Tuning a nanobody against an aryl-sulfate sulfotransferase

The binder covers a mostly helical surface, with some adjoining loop, on an aryl-sulfate sulfotransferase from Alphaproteobacteria (the sequence may be just one domain). That surface mixes aromatic and small nonpolar side chains with charged ones. The binder is a 126-residue nanobody.

Target: MQKRSIEIAGHRTSVSLEDSFWMALADYARLNGQTVNALVTEIDATRDGDTNLSSAIRQFLLAAARAGRLPLPAPAAD

Starting nanobody: QVQLVESGGGLVQAGDSLRLSCAASGRPVSDYNMGWFRQALGKEREFVAVILAYNGRTYYTDSVKGRFTISRDNAKNTVYLQMNSLKPEDTAVYYCARSYSFLLSKSLQEGGYDYWGQGTQVTVSS

Numbering runs sequentially along each chain, with no antibody scheme. All structures and outcomes here are computed, and nothing has been measured. Every replacement is in the binder, and each round is compared with the parent, meaning the best design so far.

1. Predicted affinity for the N55->R variant drops sharply. In the parent, N55 in CDR2 hydrogen-bonds to the backbone of target T46. With arginine the model finds no reliable binding arrangement, so there are no new contacts to read. A long, charged side chain may be a poor fit for such a short-range bond.

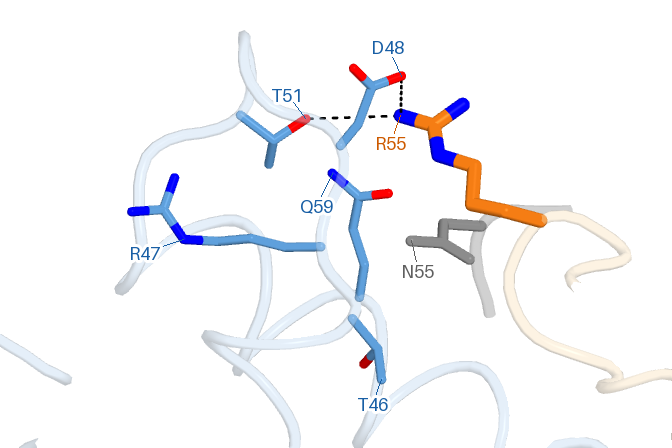
N55->R near target T46, R47 and D48, with the old side chain gray, the new one orange and target residues blue. In every panel, a dashed line is a polar contact in that particular model; a bond that most other predictions lack is treated as absent in the text.

2. Once Y54->Q/L103->Y is in the sequence, affinity is expected to be much lower. Y54 in CDR2 hydrogen-bonds to target T46 and the backbone of I43 and R47, while resting against Q59 and F60. L103 in CDR3 lies against target Y28, N32, E42 and F60. The variant has no dependable pose, and either the lost ring at 54 or the extra bulk at 103 could be responsible.

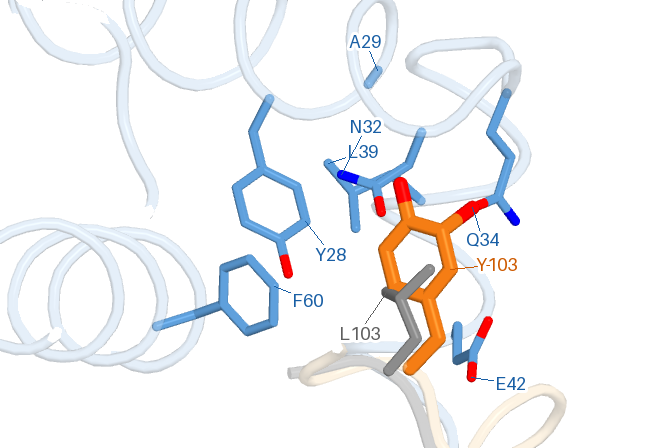
L103->Y with target Y28, N32, E42 and F60.

3. Bearing N55->Q, the binder is predicted to hold the target far more weakly. Glutamine keeps the amide and adds just one methylene, yet no convincing complex forms. That suggests the bond to the target's T46 backbone depends on reach as well as chemistry.

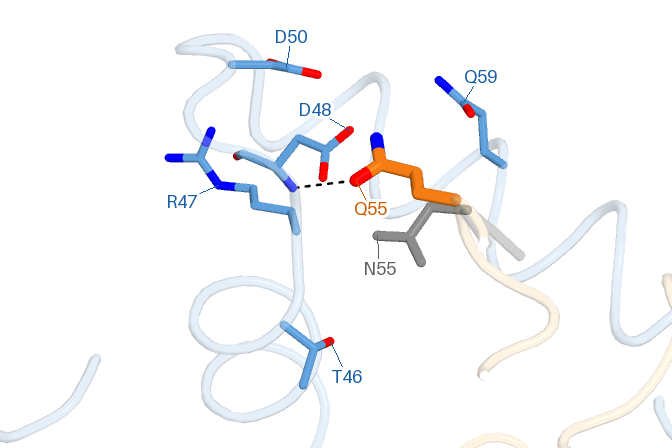
N55->Q beside target T46, R47 and D48.

4. The Y54->L/L103->V change greatly decreases modelled affinity. Leucine cannot make the tyrosine's hydrogen bonds to the target, and valine has less reach toward target Y28 and F60. The docking becomes uncertain, so staying hydrophobic at both positions seems insufficient.

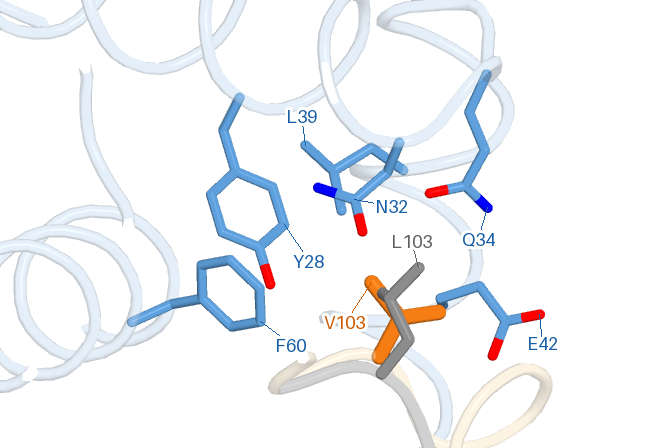
L103->V among target Y28, L39, E42 and F60.

5. Predicted affinity for L104->G/D114->E falls a long way. In CDR3, L104 covers target T46 and its backbone bonds to target E42, while D114 has no lasting contact. No clear pose emerges. I suspect the glycine, which removes packing and loosens the loop, but the two replacements aren't separated.

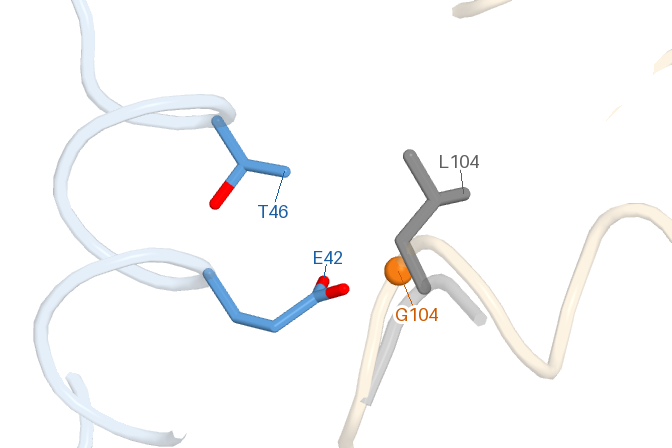
L104->G next to target E42 and T46.

6. With N55->L/S105->R in place, expected affinity is much lower. Leucine cannot make the side-chain bond to the target's T46 backbone, and arginine replaces a CDR3 serine that hydrogen-bonds to target E42. The complex is unresolved. Since position 55 has already proved sensitive alone, this says little about the arginine.

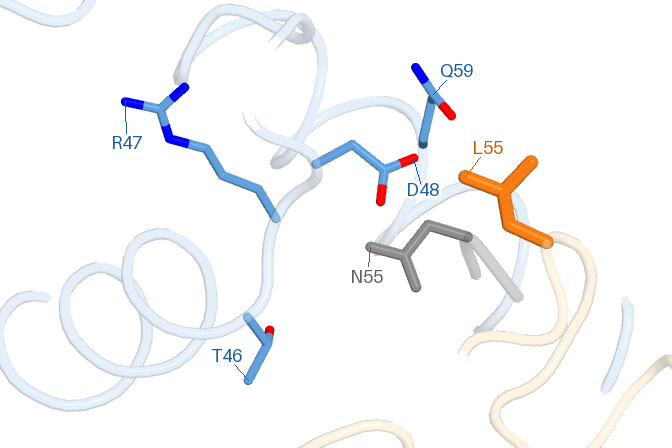
N55->L near target T46, R47 and D48.

7. Carrying N55->D, the binder is predicted to bind far less strongly. Aspartate is about the size of asparagine, but it cannot donate a hydrogen bond to a backbone carbonyl, and it brings negative charge near target D48. Again there is no trustworthy pose. Taken together, the replacements at 55 suggest a need for a short, neutral donor.

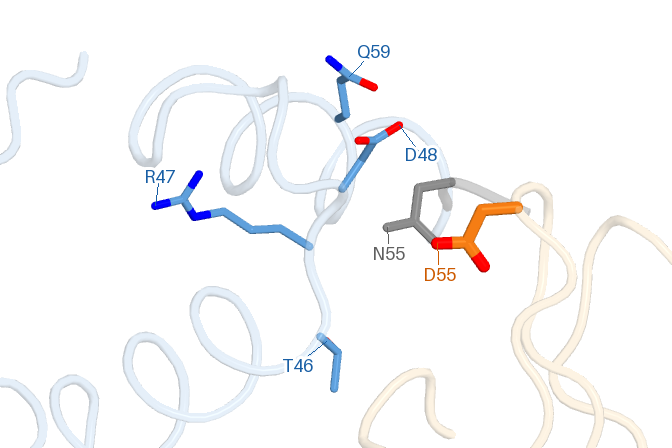
N55->D alongside target T46, R47 and D48.

8. The Y32->M/K106->R change increases predicted affinity. Binder Y32 in CDR1 only grazes target R69, whereas the flexible methionine settles against it. K106 in CDR3 has no steady contact, but arginine there hydrogen-bonds to the backbone of target N32. Either could supply the gain, which comes despite lost hydrogen bonds from binder R27, Y100 and L104 to target R66, R69 and E42, respectively. Both replacements go into the new parent.

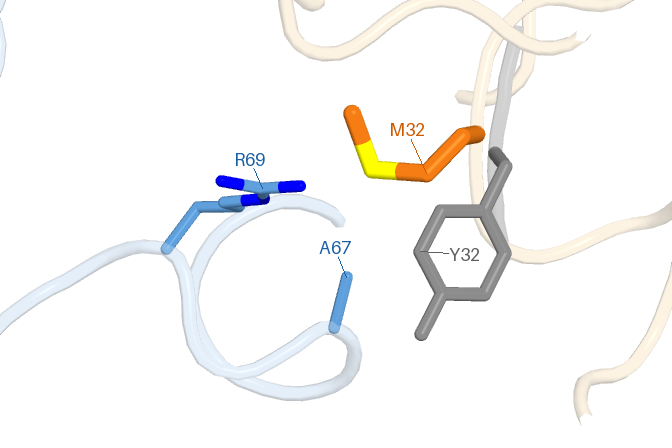
Y32->M with target A67 and R69.

9. Computed affinity for Y54->K/Y59->F goes down steeply. Lysine swaps the ring that lies on target Q59 and F60 for a flexible, charged chain. Binder Y59 in CDR2 only brushes target A45 and T46, so losing its hydroxyl looks like the smaller insult. With no reliable pose, that remains a guess.

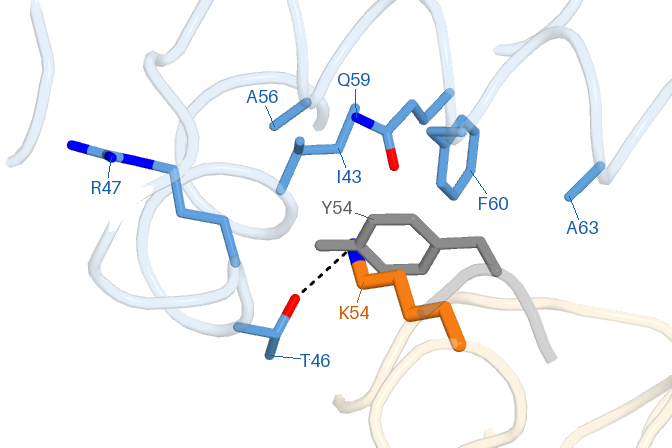
Y54->K amid target I43, T46, R47, Q59 and F60.

10. Once L103->R/L104->A is introduced, affinity is expected to be far lower. These leucines cover target Y28, E42, F60 and T46. Arginine puts a charge into a partly aromatic patch, and alanine leaves little to cover T46. The model cannot place the variant with confidence, so the nearby acid, target E42, apparently offers no rescue.

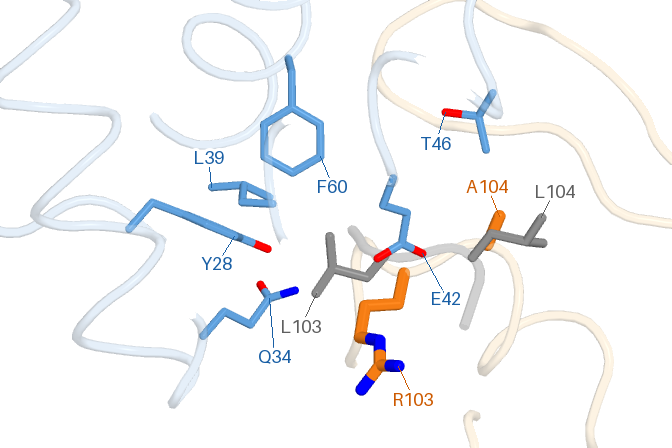
L103->R/L104->A with target Y28, E42, T46 and F60.

11. Bearing L52->Y/R57->K, the binder is modelled as binding much less strongly. At these CDR2 positions, tyrosine still lies on target T46 as leucine does. Lysine keeps arginine's bond to the target's R47 backbone, but loses the T46 backbone bond and both the packing and the salt bridge with D48.

Binder Y54 also loses its bonds to the backbone of target I43 and R47. L103 shifts from target E42 toward N32, and L104 regains its E42 bond. The disrupted CDR2 network is the likely cost, whichever replacement causes it.

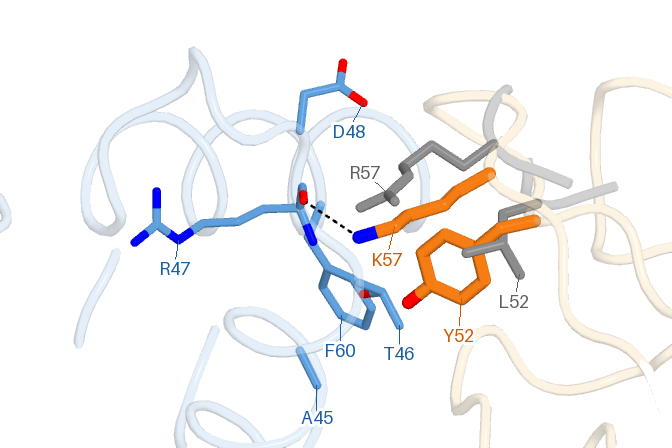
L52->Y/R57->K near target T46, R47 and D48.

12. The Y54->S/F102->W change cuts predicted affinity heavily. Serine keeps a hydroxyl but lacks the ring that positions it. F102 in CDR3 sits against target F60, A63, A64, A67 and R69, with a backbone bond to Y28, and tryptophan may be too large there. No credible complex is available to distinguish these explanations.

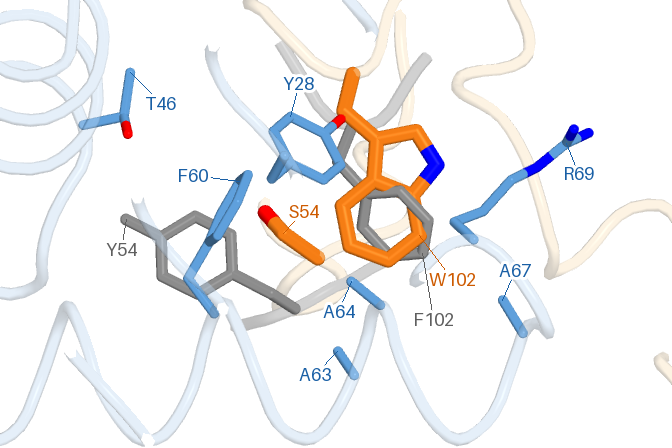
Y54->S/F102->W with target T46, F60, A63, A64 and R69.

13. Predicted affinity for the F102->E variant goes up. Glutamate keeps contact with target F60, A64 and R69 while giving up A63 and A67. It also lies against target Y28, hydrogen-bonds to it through the side chain, and forms a salt bridge with R69. The site looks hydrophobic, but its tyrosine and arginine seem to reward a carboxylate.

In CDR1, R27 recovers its bond to the backbone of target R66, and D31 gains packing and a salt bridge with R66, while M32 leaves target R69. This replacement is tested alone, so it earns the credit, and it joins the parent.

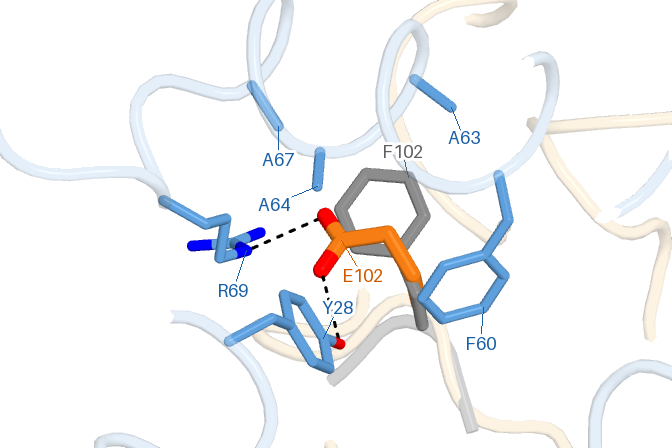
F102->E among target Y28, F60, A64 and R69.

14. With Y54->F/L103->S in the sequence, modelled affinity is much lower. Phenylalanine stays on target Q59 and F60, but the hydrogen bonds to I43, T46 and R47 disappear, as does packing on T46 and A56. Serine trades leucine's nonpolar contacts for bonds to target Y28 and N32, which binder S101 now also bonds to. These additions apparently don't compensate. The tyrosine hydroxyl looks important, though its loss isn't isolated.

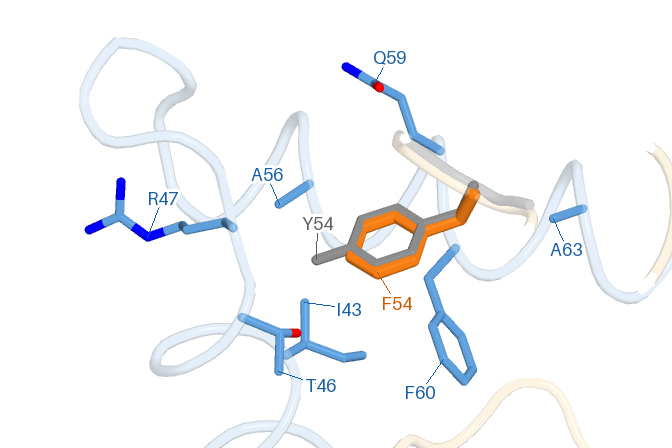
Y54->F with target I43, T46, R47, Q59 and F60.

15. Carrying Y59->L/S105->V, the binder is expected to bind far more weakly. Binder position 59 goes from a glancing contact with target T46 to nothing steady. S105 hydrogen-bonds to target E42, whereas valine hardly reaches it. Binder L103 and L104 gain some packing, but D31, R57 and S99 lose contacts with target R66, D48 and R69. Removing a polar partner from E42 is a plausible part of the loss.

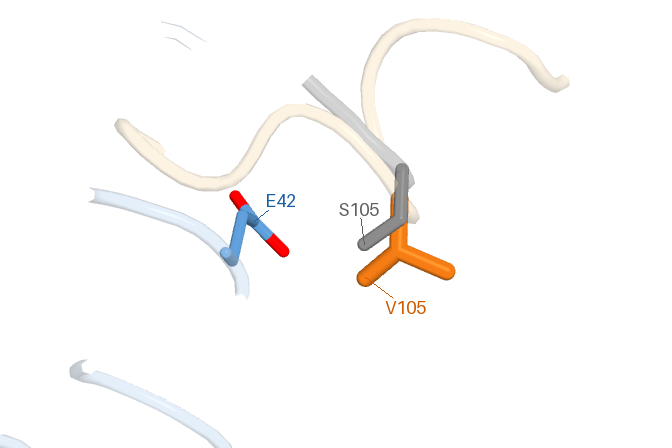
S105->V beside target E42.

16. The Y100->N/S105->R change raises predicted affinity. Asparagine at 100 in CDR3 keeps the backbone bond to target R69, so that contact doesn't need the ring. Arginine at 105 replaces serine's hydrogen bonds to target E42 with a salt bridge, and binder E102 picks up contact with target A63.

The charge pair is the tempting explanation, although neither replacement is tested alone. The same arginine appears in round 6, where the loss may well come from N55->L. Both replacements are carried forward.

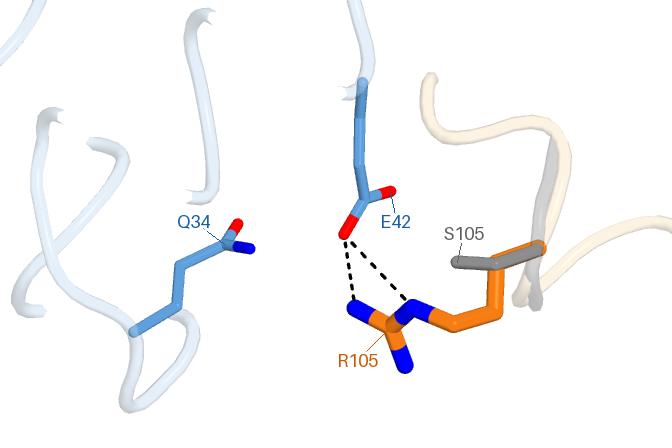
S105->R with target Q34 and E42.

17. Predicted affinity for the Q109->H variant stays about the same. Neither side chain at this CDR3 position makes a lasting contact with the target, which fits the lack of effect. The parent keeps Q109.

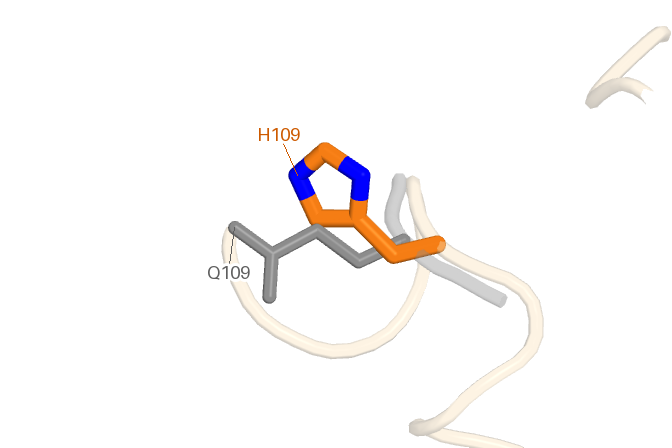
Q109->H, with no target residue close enough to draw.

18. Once N100->D/E102->F is in the sequence, affinity is expected to be far lower. Aspartate loses the backbone bond to target R69 and only skims it, despite the opposite charge. Phenylalanine returns to its earlier hydrophobic contacts, giving up the R69 salt bridge and the side-chain bond to target Y28. Binder M32 moves back onto R69, while R27 and D31 let go of target R66. This largely reverses round 13, though the aspartate may add to the loss.

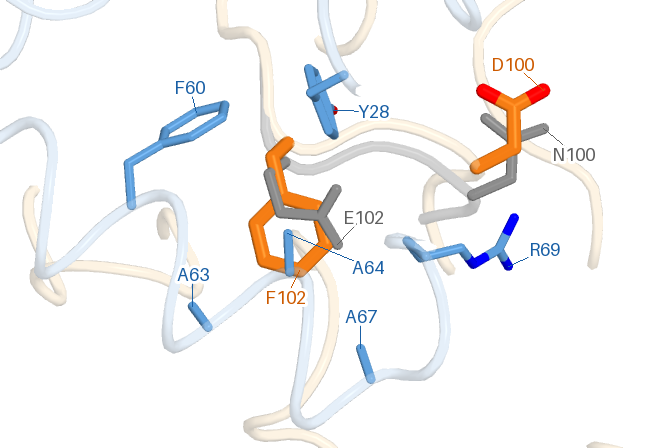
N100->D/E102->F with target Y28, F60, A64 and R69.

The best design overall comes from round 16 and carries Y32->M/Y100->N/F102->E/S105->R/K106->R. Its predicted binding is far better than the starting nanobody's, and its modelled interface is confident. In this complex, binder M32 rests on target A67, and neither the R106 bond to target N32 nor the R57 salt bridge to target D48 persists.

Final nanobody: QVQLVESGGGLVQAGDSLRLSCAASGRPVSDMNMGWFRQALGKEREFVAVILAYNGRTYYTDSVKGRFTISRDNAKNTVYLQMNSLKPEDTAVYYCARSNSELLRRSLQEGGYDYWGQGTQVTVSS

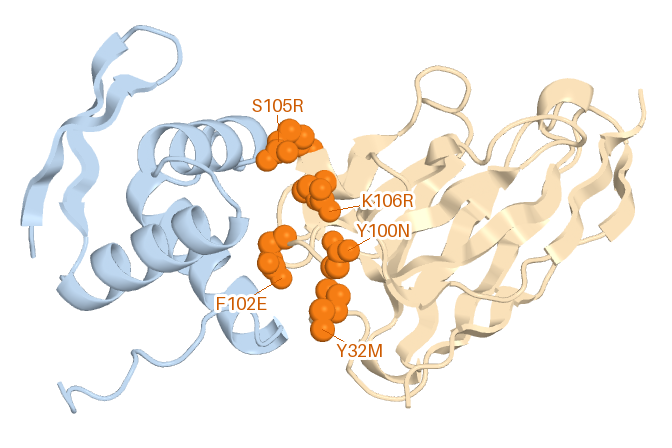
The whole final complex, with the target pale blue, the binder pale orange and side chains that differ from the start as orange spheres.

So what does this target want? Around target I43, T46 and R47, the predictions favor precise hydrogen bonding to the backbone from CDR2. That means a short, neutral amide at binder 55, arginine at 57, and tyrosine at 54, whose ring also covers target Q59 and F60. They favor leucines at 103 and 104, over target Y28, F60 and T46, and leucine at 52. Only the case for N55 among these rests on single replacements.

At the charged parts of the surface, the predictions favor complementary partners: glutamate at binder 102 for target R69 and Y28 and, less certainly, arginine at 105 for target E42. The retained R27 and D31 engage target R66. They disfavor lengthening or charging position 55, removing the ring or hydroxyl at 54, shrinking or charging the CDR3 leucines, and facing target E42 with a nonpolar residue at 105.